The target is AP-1 complex subunit gamma-1 isoform X1 from Zeugodacus cucurbitae.

Target sequence: MDRNPQGPILTVLNKNDLLVQLVPVRRNDHLQIFMTTTNNSPTTLEEYICQAAVPRAFSLQMLSPSAMVLPPGGVITQELRVVSTSNAILRMRLRILYTVDGQLVVEQTEVTGFPDAALE

Starting nanobody, numbered sequentially: QVQLVESGGGLVQAGGSLRLSCAASGRTSRLKIMGWFRQAQGKEREFVATIAMTENIMYYTNSVKGRFTISRDDATNTVYLQMNSLKPEDTAIYYCAAGTSLRLIFGSRSDEYDYWGQGTQVTVSS

None of these binders has been made or assayed, so every structure and binding effect is a prediction.

Relative to the starting design, Asn56Val/Ile105Tyr is predicted to weaken the association greatly. Asn56, in CDR2, rests against target Ser59 and shares a backbone hydrogen bond with target Leu60, while Ile105, in CDR3, grazes target Gln51. The mutant cannot be placed reliably on the target, so neither substitution can be singled out.

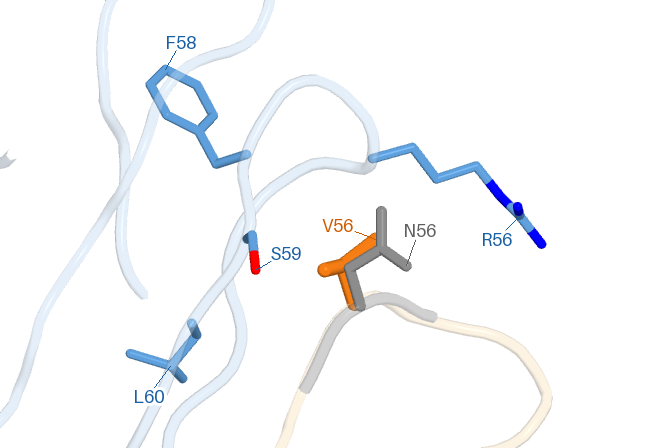
Asn56Val overlaid on the earlier pose, with the old side chain gray, the new one orange, and target Arg56, Phe58, Ser59 and Leu60 blue. Each close-up shows one of several predicted models, with close polar atoms joined by dashes; the text goes by what most predictions agree on, which may be fewer bonds.

The Lys32Leu/Ile105Pro mutant's computed affinity sinks far below that of the starting design. Lys32, in CDR1, has no stable contact to lose, and Ile105 only brushes target Gln51. Proline might distort CDR3, but with no dependable binding mode for the mutant, the cause stays open.

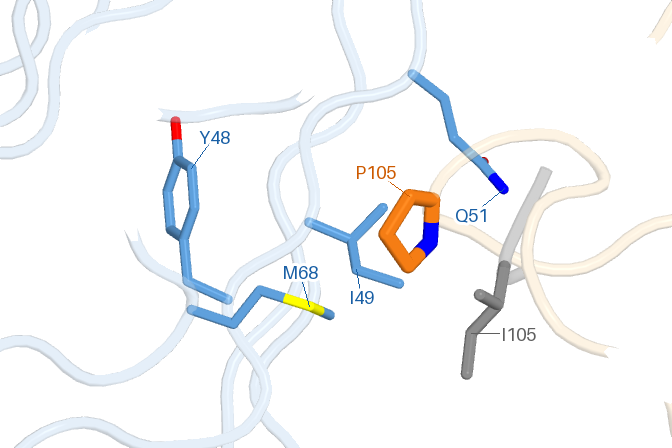
Ile105Pro overlaid on the earlier pose, near target Ile49, Gln51 and Met68.

In this binder, Thr54Ser/Leu104Asp sharply lowers predicted affinity. Originally, the Thr54 backbone hydrogen-bonds to target Arg56, and binder Leu104 lies just within reach of target Ile49 and Gln51. The mutant's placement is too uncertain to show what replaces these contacts, and the starting design remains the current lead.

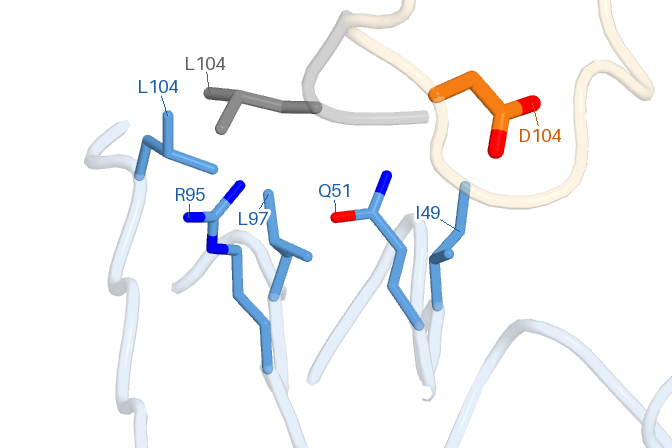
Leu104Asp overlaid on the earlier pose, near target Ile49, Gln51, Arg95 and Leu97.

Against the current lead, Met53Arg/Ser108Phe greatly strengthens the modelled association, and both substitutions carry forward. Position 53 holds no lasting contact before or after. Ser108 has none either, but Phe108 settles against target Ser64 and Pro65. Binder Asn62 gains hydrogen bonds to target Ser64, while binder Tyr59 and Tyr60 each give up a contact with it. An aromatic ring suits a proline surface and plausibly supplies the gain, although Arg53 may contribute.

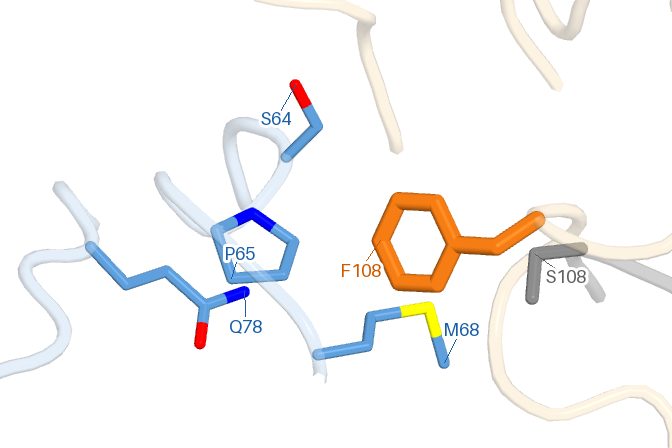
Ser108Phe with target Ser64, Pro65, Met68 and Gln78.

The Ile105Lys/Asp111Ser mutant's expected affinity rises above the current lead's, so it takes over. Where Ile105 only skims target Ile49 and Gln51, the longer lysine lies against Gln51. Position 111 makes no regular contact in either form. Closer packing could explain the gain, as could the more positive charge that both substitutions give CDR3.

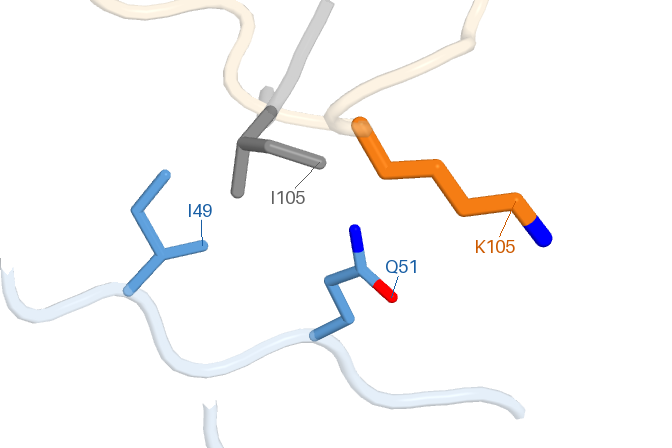
Ile105Lys with target Ile49 and Gln51.

Adding Ala52Pro/Phe106Asn raises predicted affinity, and this mutant becomes the current lead. Phe106 leans on target Ile49 and Met68; Asn106 keeps the Ile49 contact and hydrogen-bonds to the backbone of target Cys50, which a phenyl ring cannot do. Position 52 stays off the target, but proline may reshape CDR2, where Asn56 trades packing against target Ser59 for a hydrogen bond to the target Pro55 backbone. Binder Leu104 now reaches target Leu97 and Leu104, while binder Met58 and Lys105 lose some packing. Either substitution could be responsible.

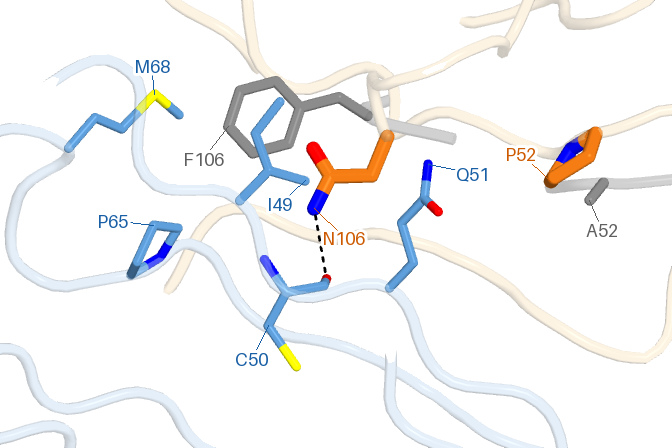
Phe106Asn and Ala52Pro with target Ile49, Cys50, Gln51 and Met68.

Compared with the current lead, Met58Phe/Asn106Trp is predicted to loosen the association considerably. Position 58 retains its backbone bonds to target Leu60 and Met62. Trp106, however, loses the bond to target Cys50 and hardly meets Ile49 and Gln51, and binder Leu104, Lys105 and Phe108 each shed a contact. This suggests that the bulky indole unseats CDR3, though Phe58 may have its own cost.

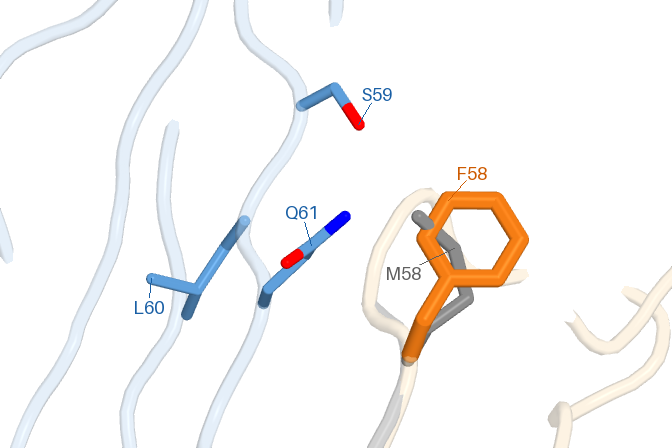
Met58Phe with target Ser59, Leu60 and Gln61.

The Thr100Val/Lys105Pro mutant's modelled affinity falls far below the current lead's. Neither residue at position 100 engages the target. The Lys105 backbone hydrogen-bonds to target Gln51, whereas Pro105 scarcely reaches it, and binder Leu104 and Phe108 lose packing. Proline lacks an amide hydrogen and restricts the backbone, either of which could make it a poor fit here.

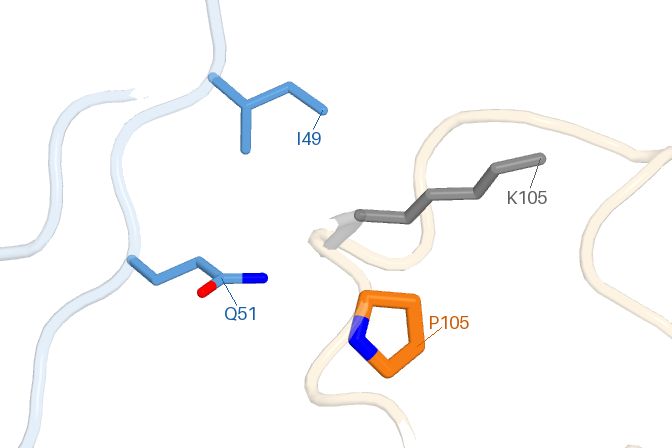
Lys105Pro with target Ile49 and Gln51.

The effect of Asn56Ile/Leu104Val is a steep drop in computed affinity. In the current lead, Asn56 hydrogen-bonds to the backbone of target Pro55 and Phe58, and binder Leu104 sits against target Leu97 and Leu104. An isoleucine side chain cannot make those bonds and valine has less reach, but the mutant yields no trustworthy complex in which to check either explanation.

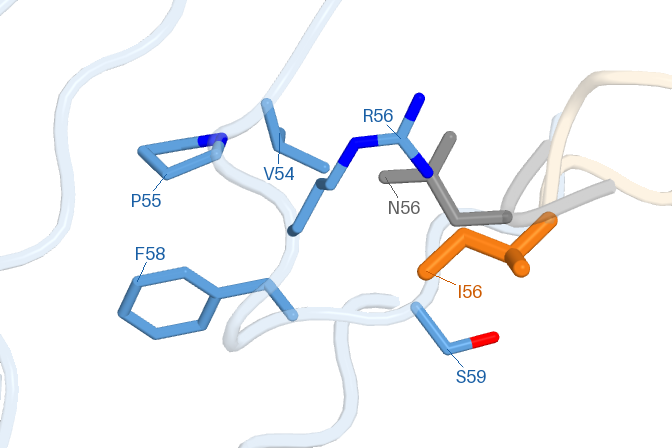
Asn56Ile with target Val54, Pro55, Arg56 and Phe58.

Relative to the current lead, Phe108Asp/Arg109Tyr severely weakens the predicted association. Phe108 covers target Leu63, Ser64, Pro65 and Met68, and Arg109 also touches that methionine. No convincing bound arrangement emerges for the mutant. Putting a small charged group on this largely nonpolar patch is a likely cause, though inseparable from the change at 109.

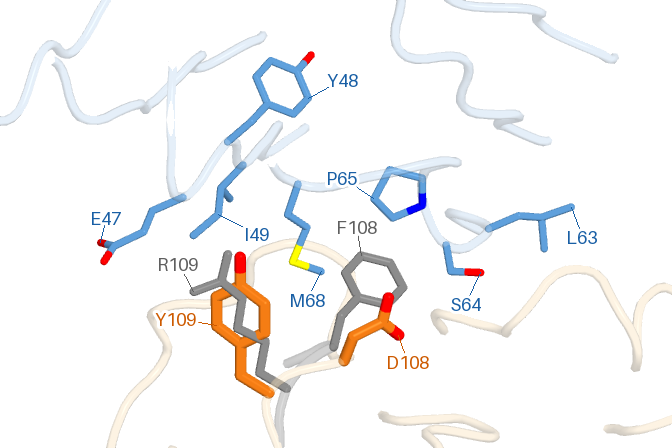
Phe108Asp/Arg109Tyr overlaid on the earlier pose, near target Leu63, Ser64, Pro65 and Met68.

The Asn56Lys/Lys105Arg mutant's affinity is expected to sink far below the current lead's. Lys56 keeps the backbone pairing with target Leu60 and rests on Ser59, but forfeits the bonds to target Pro55 and Phe58. Arg105 preserves the backbone bond to target Gln51, while Phe108 slips off target Leu63. The missing asparagine bonds seem the likelier cause.

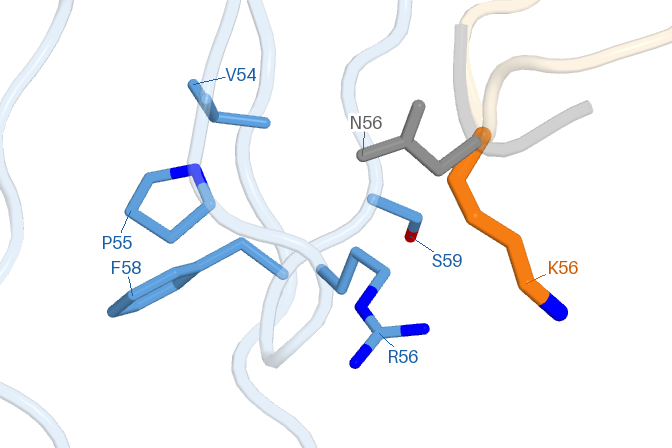
Asn56Lys with target Pro55, Arg56, Phe58 and Ser59.

Introducing Leu31Ile/Leu104Asp leaves predicted affinity about unchanged, and the current lead stands. Position 31 has no persistent contact either way. Asp104 keeps touching target Leu97 and exchanges packing against target Leu104 for a salt bridge with target Arg95, apparently an even trade. The earlier loss with Thr54Ser/Leu104Asp may therefore reflect Ser54 or the different loops of that design.

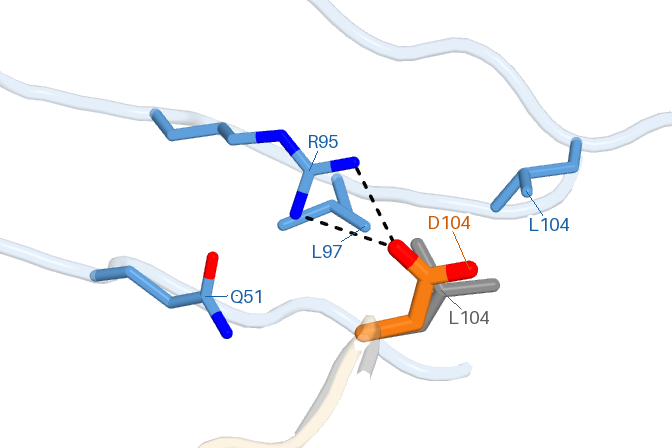
Leu104Asp with target Gln51, Arg95, Leu97 and Leu104.

Against the current lead, Gly107Pro strengthens the computed association and is retained. Neither glycine nor proline holds onto the target, so the benefit appears indirect. On either side, Asn106 gains contact with target Met68 and Phe108 with target Ile49, although binder Leu104 and Arg109 lose packing. Proline probably stiffens the loop in a shape that presents its neighbours well.

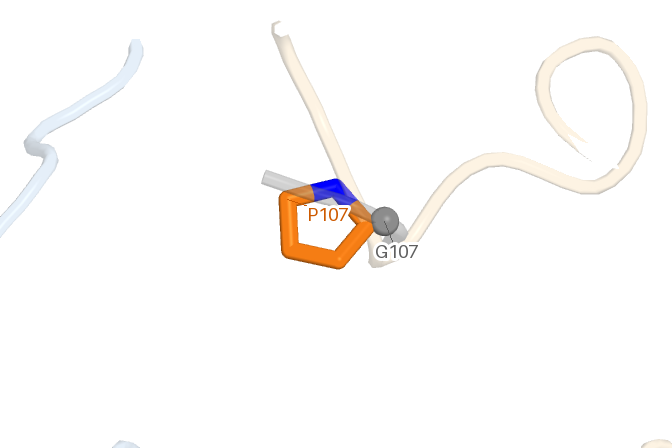
Gly107Pro, with no target residue near enough to draw.

The Arg103Ile/Phe108Leu mutant's predicted affinity drops far below the current lead's. Ile103 removes a positive charge from beside target Arg95 but makes no contact itself, and binder Leu104 gains a backbone bond to target Gln51. Where Phe108 spans target Ile49, Met62, Leu63, Ser64, Pro65 and Met68, leucine reaches only Ser64 and Met68. That lost coverage likely outweighs any relief of repulsion.

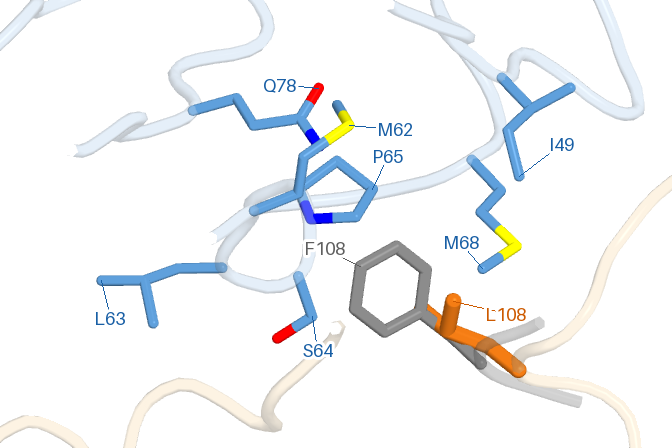
Phe108Leu with target Ile49, Met62, Leu63, Ser64, Pro65 and Met68.

In this binder, Asn56Ser/Asn106Lys greatly lowers modelled affinity. The shorter Ser56 keeps the backbone pairing with target Leu60 but not the bonds to target Pro55 and Phe58. Lys106 leaves target Ile49 and Met68 for a salt bridge with target Glu47, and Lys105 loses its backbone bond to target Gln51. The new charge pair apparently cannot offset these losses.

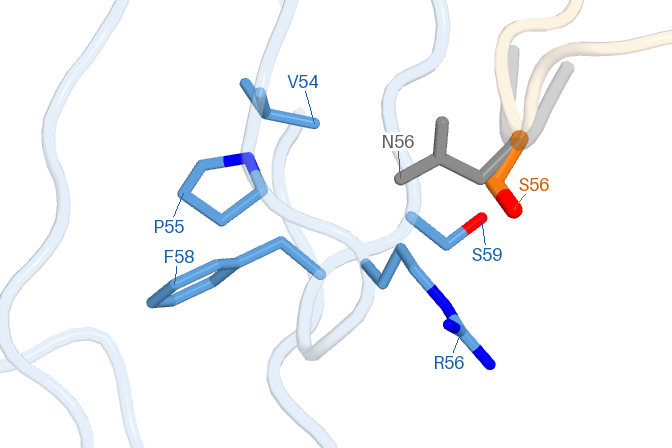
Asn56Ser with target Pro55, Arg56, Phe58 and Ser59.

The best design overall is Ala52Pro/Met53Arg/Ile105Lys/Phe106Asn/Gly107Pro/Ser108Phe/Asp111Ser, which has a confidently modelled interface and is predicted to bind far better than the start.

Final sequence: QVQLVESGGGLVQAGGSLRLSCAASGRTSRLKIMGWFRQAQGKEREFVATIPRTENIMYYTNSVKGRFTISRDDATNTVYLQMNSLKPEDTAIYYCAAGTSLRLKNPFRSSEYDYWGQGTQVTVSS

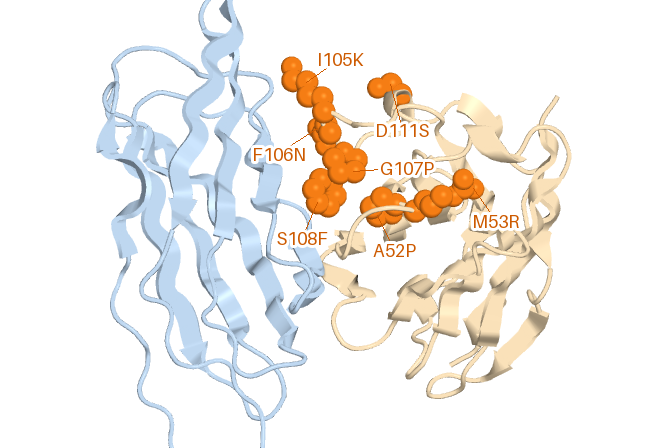
The final complex, with the target pale blue, the binder pale orange and the substituted side chains as orange spheres.

The predictions favor a binder that pairs like an extra strand with target Leu60, Met62 and Ser64 through the backbones of its residues 56, 58 and 60. Binder Ile57, Tyr59 and Tyr60 add packing, framework Asn62 hydrogen-bonds to target Ser64, and framework Lys65 forms a salt bridge with target Glu79, though none of these side chains is varied here. Position 56 appears to need asparagine, whose amide reaches the target backbone at Pro55 and Phe58. Mutants with valine, isoleucine, lysine or serine there all fare much worse, each alongside a second substitution.

In CDR3, the predictions favor phenylalanine at 108 over the patch around target Pro65 and Met68, proline at 107, a compact asparagine at 106 beside target Ile49, and lysine at 105, which in the final design bonds to target Gln51 through its backbone and to Glu47 through its charge. Only the benefit of Pro107 is isolated. Position 104 can accommodate leucine or, in one setting, aspartate. The paired substitutions argue against proline at 105, tryptophan or lysine at 106, and smaller or charged residues at 108.